Biochemist: The target is a recombinase family protein from Bacillaceae: MFRQLKLAVGYIRTASLETDVENIVRLKQERISRYCTTRSILIEEIIVDRGSSGLSPLVMRIGGGMLIDYIMKGETDCIVVHHLFELSRDIEELHCLLKIFKEKGITLIDLSILDSEKML

The starting nanobody, numbered sequentially along its chain, is: EVQLVESGGGLVQPGGSLRLSCAASGGPFKSHIDGWFRQAPGKEREFVAAISWSRDSMAYADSVKGRFTISADNSKNTAYLQMNSLKPEDTAVYYCAKRESPRLGDWGQGTLVTVSS

Co-folded model of the target and the binder:
Amino acid sequence: MFRQLKLAVGYIRTASLETDVENIVRLKQERISRYCTTRSILIEEIIVDRGSSGLSPLVMRIGGGMLIDYIMKGETDCIVVHHLFELSRDIEELHCLLKIFKEKGITLIDLSILDSEKML
Amino acid sequence: EVQLVESGGGLVQPGGSLRLSCAASGGPFKSHIDGWFRQAPGKEREFVAAISWSRDSMAYADSVKGRFTISADNSKNTAYLQMNSLKPEDTAVYYCAKRESPRLGDWGQGTLVTVSS
């Protein structure tokens, strides 16, 4: 029984036009790691889709397909992203994903919301 | 079939230290997650510590933070739990678990840790 252990998968997508992709990926990975460490959440994986369109279906991205696998097999308790739009910029897809997360008991952590709340 | 063997338990005085080992054999080993759990008499098994060594990520129960350290040696398929500043409340049978699928993994038979005067 692993009820007291929370497992997380981080997901990062960088836009196609990013000029400093590896530094951005590193900083995003560090932010996800800090969030999880302070809350005793174990990171299983941080998945990165470099230079990928948010309008392409998540399942069709190499990393996105891996993330879908974690979700459907019930292999994660949390998904951590810097912004919801890293998952998808397609609003219909986002609503579908959020519904699936709720049905599977997966917590979505959107770090951009947490940062905004601190500023208020 | 994967076999897990815990070792390193024993009797120790409060404030003392012990190092537990969890040797895995029988592979193949797909999992990157090793965990330690414990069960005191009459209580439910509780989480102690876990490590994902592919991501170098660790998690600890609040009751052991700052006192216990989990580590792993991938070349030996062995996970370790360094237990410092032990308290009588840490008395329990300690189990390791290896996640061979993303779900629950196999358990070892346990090693007894007794912290007493």

Structural biologist: All the complexes here are modelled, and the binding outcomes are predicted from them rather than measured.

Biochemist: What do the first trial's binder changes, Ala50Asp and Ser57Phe in CDR2, do?

Structural biologist: Computed binding goes down. Ala50 originally rests against target Leu5, while Ser57 touches target Ile43 and hydrogen-bonds to its backbone. The variant has no reliable pose, but a charge beside leucine or the loss of serine's hydroxyl could be responsible.

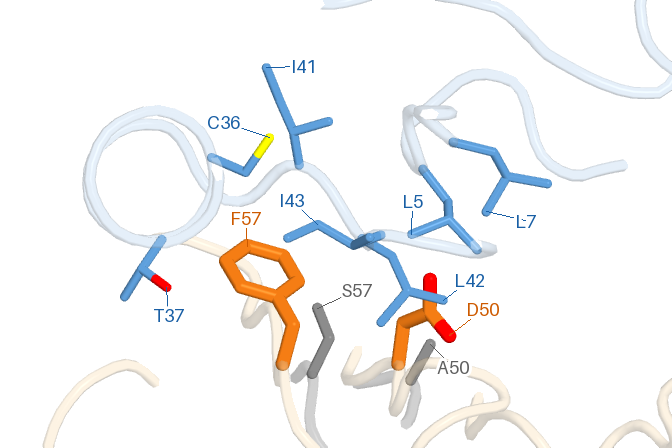
Ala50Asp and Ser57Phe are overlaid on the earlier pose near target Leu5 and Ile43, with old side chains gray, new ones orange and target residues blue. Only one of the repeated predictions is pictured each time, with dashes for its possible hydrogen bonds; some don't hold up in repeat predictions, and the text doesn't count them.

Biochemist: What about Ile33Thr in CDR1?

Structural biologist: The modelled interface deteriorates sharply. Ile33 lies against target Leu7, Leu42 and Glu44. With threonine the binder cannot be placed reliably, suggesting that this patch needs a larger, less polar side chain.

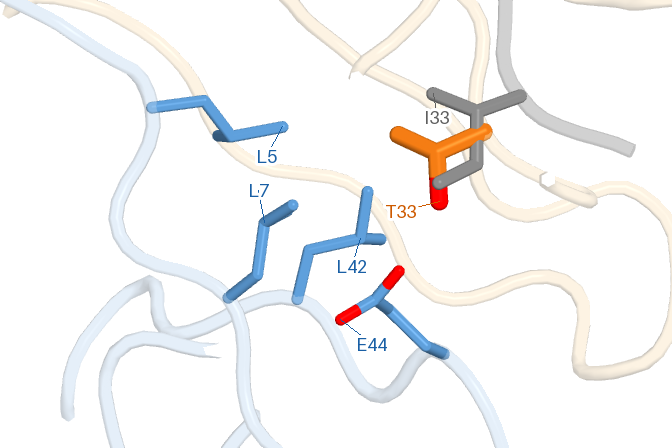
Ile33Thr is shown with target Leu7, Leu42 and Glu44.

Biochemist: And Ala50Trp, Arg55Ile and Ser57Asn together?

Structural biologist: They are predicted to weaken binding greatly, leaving no dependable pose. Tryptophan may crowd target Leu5, and isoleucine may not reproduce Arg55's contacts with target Ile43, Glu45 and Ile46. None of the three changes can be blamed alone.

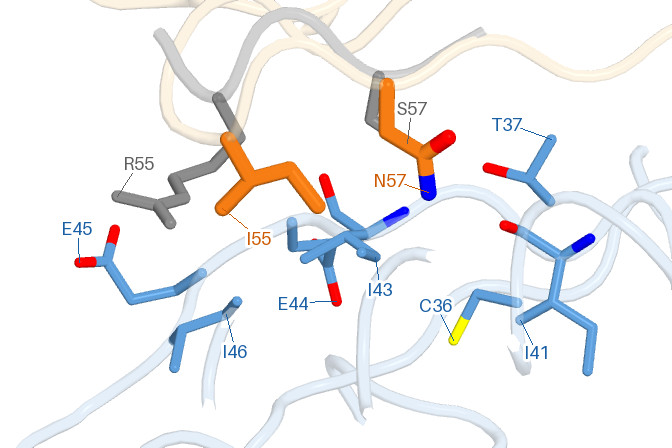
Arg55Ile and Ser57Asn are overlaid on the earlier pose near target Ile43, Glu45 and Ile46.

Biochemist: How does Arg55Phe fare?

Structural biologist: Computed binding stays about level, so the starting nanobody remains the parent sequence. The ring keeps arginine's contacts with target Ile43, Glu45 and Ile46 and also reaches Glu44, without evident benefit.

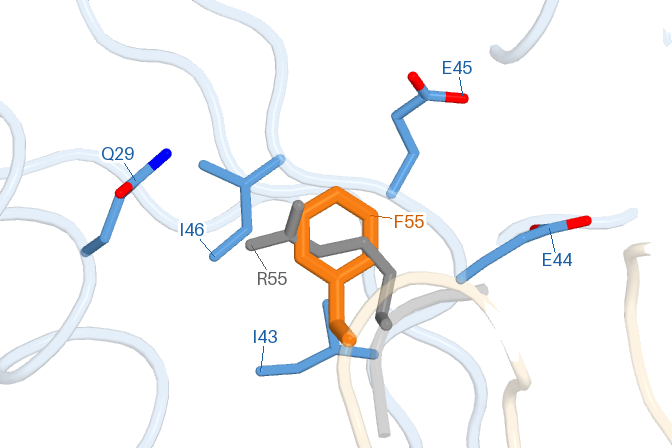
Arg55Phe is shown with target Ile43 through Ile46.

Biochemist: What happens with Ala50Leu, Ser54Gly and Gly105Arg?

Structural biologist: Computed binding goes down, and the pose becomes uncertain. In the parent sequence, Ala50 meets target Leu5, Ser54 grazes target Glu44, and Gly105 in CDR3 has no lasting contact. Leucine may be too bulky, though adding and removing glycines could also disturb the loops.

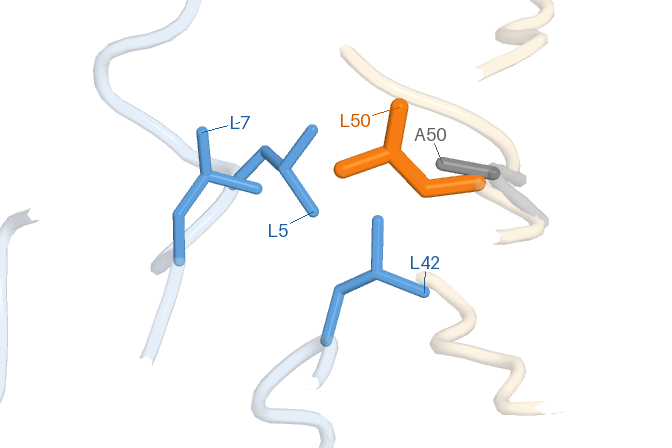
Ala50Leu is overlaid on the earlier pose near target Leu5, Leu7 and Leu42.

Biochemist: And Ser101Gly with Pro102Ile, in CDR3?

Structural biologist: The modelled interface improves, and this becomes the parent sequence. Neither old residue engages the target consistently, but Ile102 makes a hydrophobic contact with target Leu5. Gly101 has no regular partner, although its flexibility may help the loop settle.

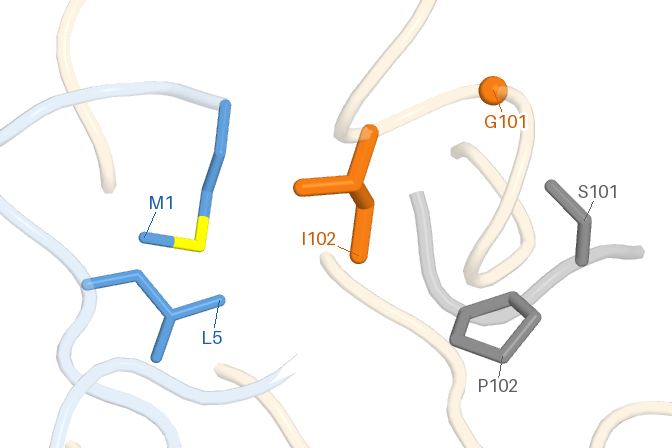
Ser101Gly and Pro102Ile are shown near target Met1 and Leu5, with the old binder overlaid on the new pose.

Biochemist: What do Ser57Lys and Ile102Arg do?

Structural biologist: Computed binding goes down steeply, with no trustworthy pose. Lysine may be too long to replace serine's bond to the target Ile43 backbone, and arginine puts a charge where isoleucine meets target Leu5.

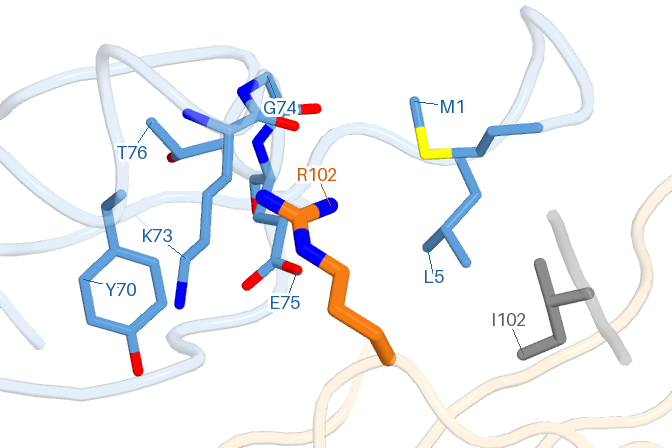
Ile102Arg is overlaid on the earlier pose near target Leu5, Tyr70 and Glu75.

Biochemist: What about Ser57Asn alone?

Structural biologist: It is predicted to weaken binding. Asparagine keeps the bond to the target Ile43 backbone and adds others to Thr37 and the Ile41 backbone, but the pose shifts. The binder gains contacts with target Met1 and Phe2, while its Ser52, Arg55 and Ala59 lose their packing against target Leu42, Glu45 and Ser40, respectively. Those losses may outweigh the gains.

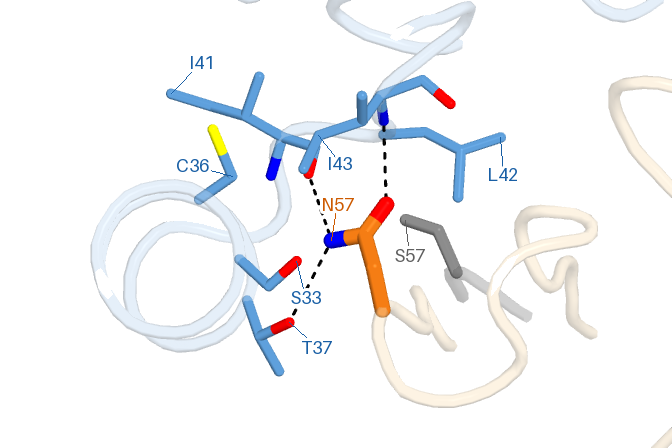
Ser57Asn is shown with target Thr37, Ile41 and Ile43.

Biochemist: How does the trial with Lys30Ser, Ser52Asn and Arg55Phe turn out?

Structural biologist: Computed binding goes up, and all three are carried forward. Asn52 in CDR2 keeps serine's contact with target Leu42 and extends its backbone hydrogen bonding from Ile43 to include Glu44. Phe55 covers the same residues as arginine, and position 30 in CDR1 still has no stable contact. Elsewhere, binder Arg103 gains a salt bridge to target Glu75, while Ile102 leaves target Leu5. The added bonds may help, but no change is isolated.

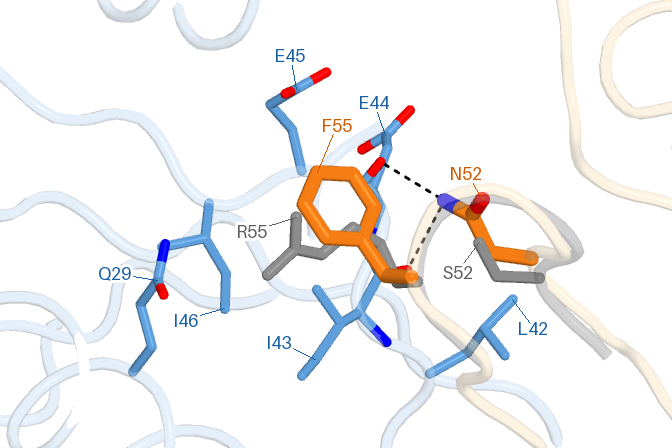
Ser52Asn and Arg55Phe are shown with target Leu42 through Ile46.

Biochemist: And Arg99Ser in CDR3?

Structural biologist: Computed binding is essentially unchanged, and the parent sequence stays. Serine gives up salt bridges to target Glu44 and Glu75, and binder Ile33 loses target Leu42. However, binder Arg103 picks up target Glu44, which may compensate.

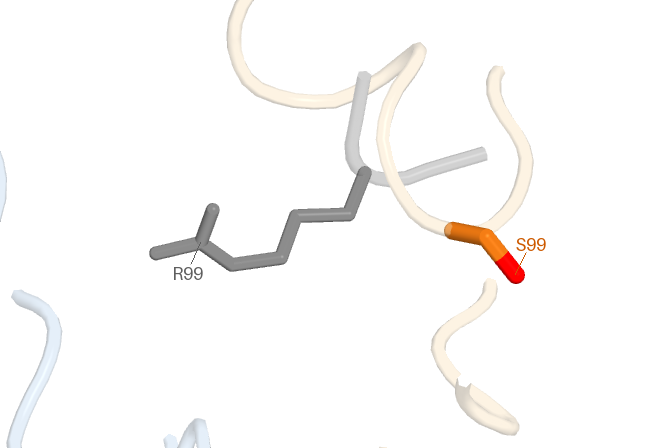
Arg99Ser is shown with the old binder overlaid on the new pose and no target residue near enough to draw.

Biochemist: What comes of Met58Thr and Leu104Ala?

Structural biologist: They are predicted to strengthen binding, and both join the parent sequence. Met58 in CDR2 only brushes target Leu42, and threonine brushes Ile41 too. Neither residue at CDR3 position 104 holds a contact. Binder Arg99 now meets target Leu7, but these small differences do not clearly explain the gain.

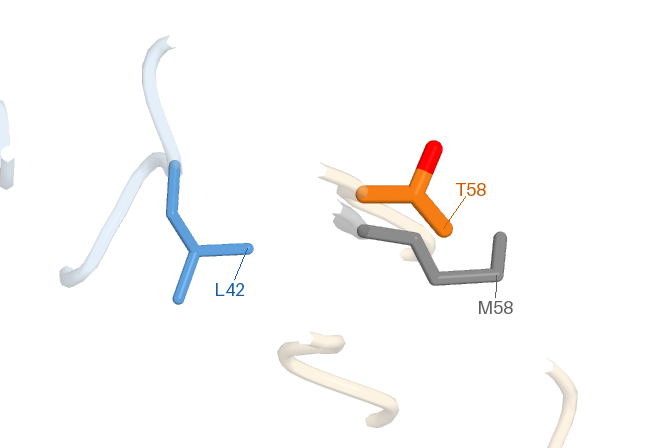
Met58Thr is shown with target Leu42.

Biochemist: What about Phe55Ile, Ser57Arg and Ala59Val, all in CDR2?

Structural biologist: The modelled interface deteriorates severely, and no convincing pose emerges. Phe55 normally lies along target Glu44 to Ile46, Ser57 bonds to target Ile43, and Ala59 fits against target Ser40 and Leu42. Losing the ring or crowding either small site could spoil that fit.

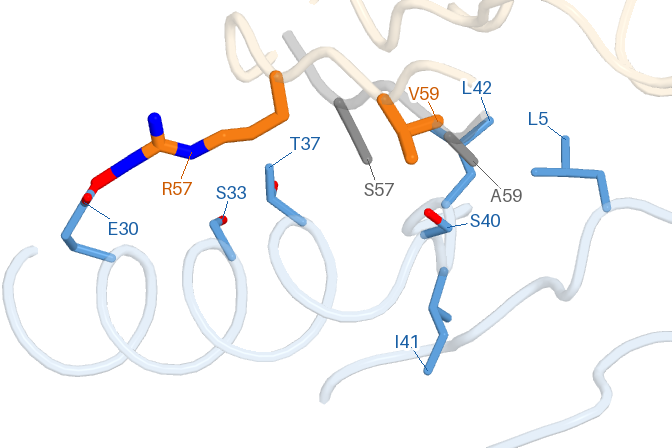
Ser57Arg and Ala59Val are shown with target Thr37, Ser40 and Leu42.

Biochemist: And the reversion Phe55Arg?

Structural biologist: Computed binding goes down. Arginine retains target Glu45 and Ile46 but loses Glu44, although binder Arg103 gains a salt bridge to target Asp77. The ring seems to suit this strand better now, but the earlier tie suggests that its advantage depends on the surrounding sequence.

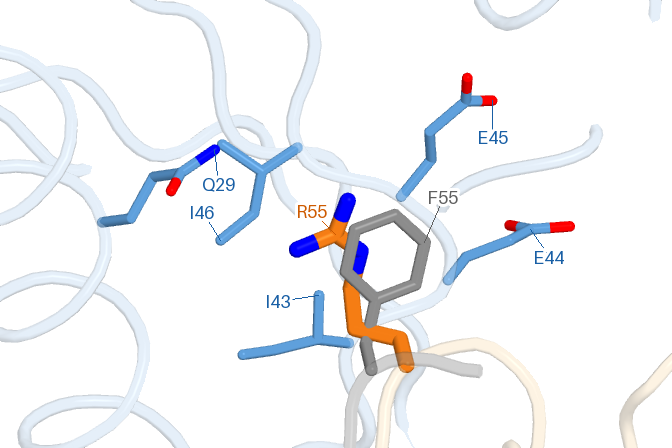
Phe55Arg is shown with target Glu44, Glu45 and Ile46.

Biochemist: How do Ile33Ala, Asn52Thr and Arg99Met fare?

Structural biologist: They are predicted to weaken binding greatly, with the pose unresolved. Alanine offers less surface to target Leu42 and Glu44, threonine may miss asparagine's bonds to the target backbone, and methionine cannot form salt bridges with target Glu44 and Glu75. The earlier single changes make position 33 a likelier cause than 99.

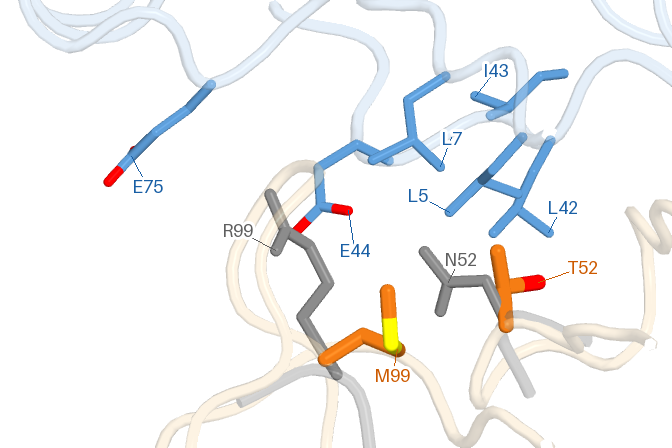
Asn52Thr and Arg99Met are shown with target Ile43, Glu44 and Glu75.

Biochemist: What does Ala59Pro do?

Structural biologist: Computed binding goes down sharply. Proline keeps target Ser40 and Leu42 and adds Ile41, and CDR3 gains contacts with target Leu5, Leu7 and Asp77, while binder Asn52 loses target Leu42. That hardly explains so large a drop. Proline may strain the binder's strand, since it restricts the backbone and lacks an amide hydrogen.

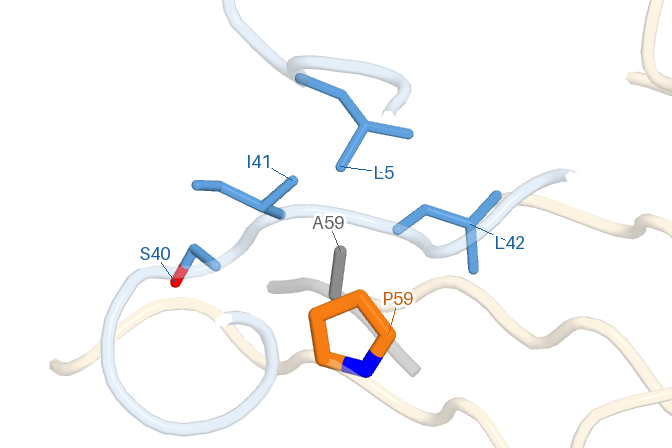
Ala59Pro is shown with target Ser40, Ile41 and Leu42.

Biochemist: And Phe55Gly, Ser57Asn and Ala59Asp?

Structural biologist: The modelled interface deteriorates greatly, leaving no credible pose. Glycine removes the ring from target Glu44 to Ile46, and aspartate brings a charge beside target Leu42. Either could hurt, and asparagine's effect beside target Ile43 cannot be separated from theirs.

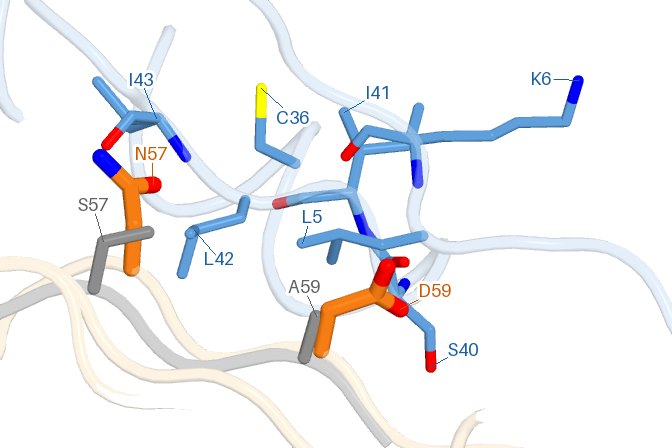
Ser57Asn and Ala59Asp are overlaid on the earlier pose near target Ser40, Leu42 and Ile43.

Biochemist: What about Ser57Asn alone on the current parent sequence?

Structural biologist: Computed binding goes up, and the change is kept. Asparagine again preserves serine's bond to the target Ile43 backbone and adds Thr37 and the Ile41 backbone. This time, the backbones of binder Phe55 and Thr58 also bond to target Ser33 and Thr37, respectively. Some packing against target Leu5 and Leu42 is lost. The changes accepted since its earlier solo trial may let the loop accommodate asparagine.

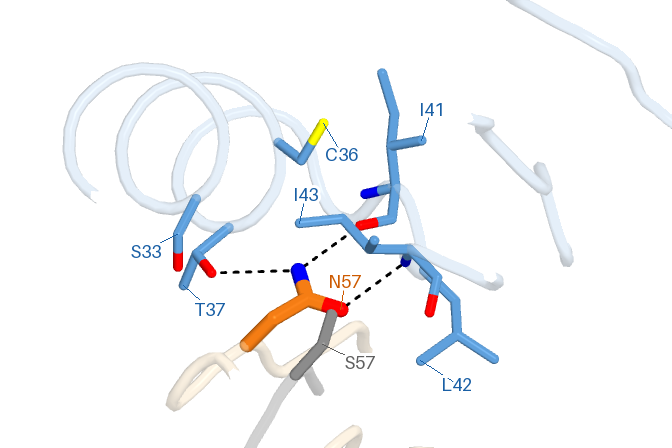
Ser57Asn is shown with target Ser33, Thr37, Ile41 and Ile43.

Biochemist: Which design is best overall?

Structural biologist: This latest one, with computed binding far above the start and a confidently modelled interface. It carries Lys30Ser, Ser52Asn, Arg55Phe, Ser57Asn, Met58Thr, Ser101Gly, Pro102Ile and Leu104Ala: EVQLVESGGGLVQPGGSLRLSCAASGGPFSSHIDGWFRQAPGKEREFVAAINWSFDNTAYADSVKGRFTISADNSKNTAYLQMNSLKPEDTAVYYCAKREGIRAGDWGQGTLVTVSS

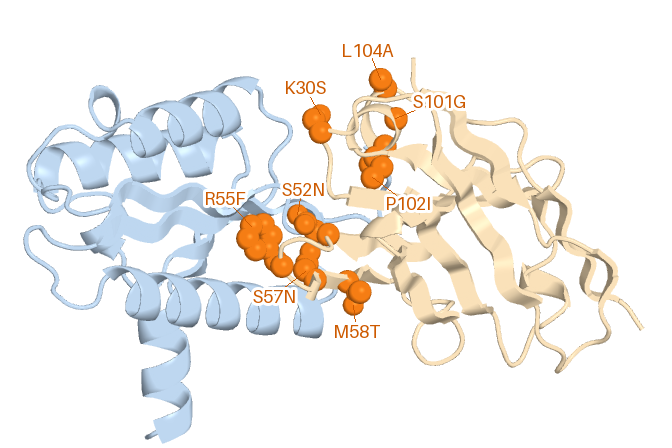
The final complex is shown with the target pale blue, the binder pale orange and changed side chains as orange spheres.

Biochemist: What does this target want from a binder?

Structural biologist: The predictions favor a CDR2 that hydrogen-bonds to the target's backbone. Binder Asn52 and Asn57 both reach target Ile43, with Asn57 also engaging target Ile41 and Thr37, while aromatic Phe55 covers target Ile43, Glu45 and Ile46. Both Asn57 and Phe55 show an advantage only once other changes are present.

Around them, the models favor small Ala50 and Ala59 beside target Leu42, hydrophobic Ile33 retained, and CDR3 arginines facing target Glu44 and Glu75, though Arg99 appears replaceable. Framework aromatics Phe37, Phe47 and Trp107 meet target Phe2, but no trial tests them.

The clearest things to avoid are threonine at binder position 33 and proline at 59. Bulky or charged residues at 50, 57 and 59 also look unfavorable, although that evidence comes only from combined changes.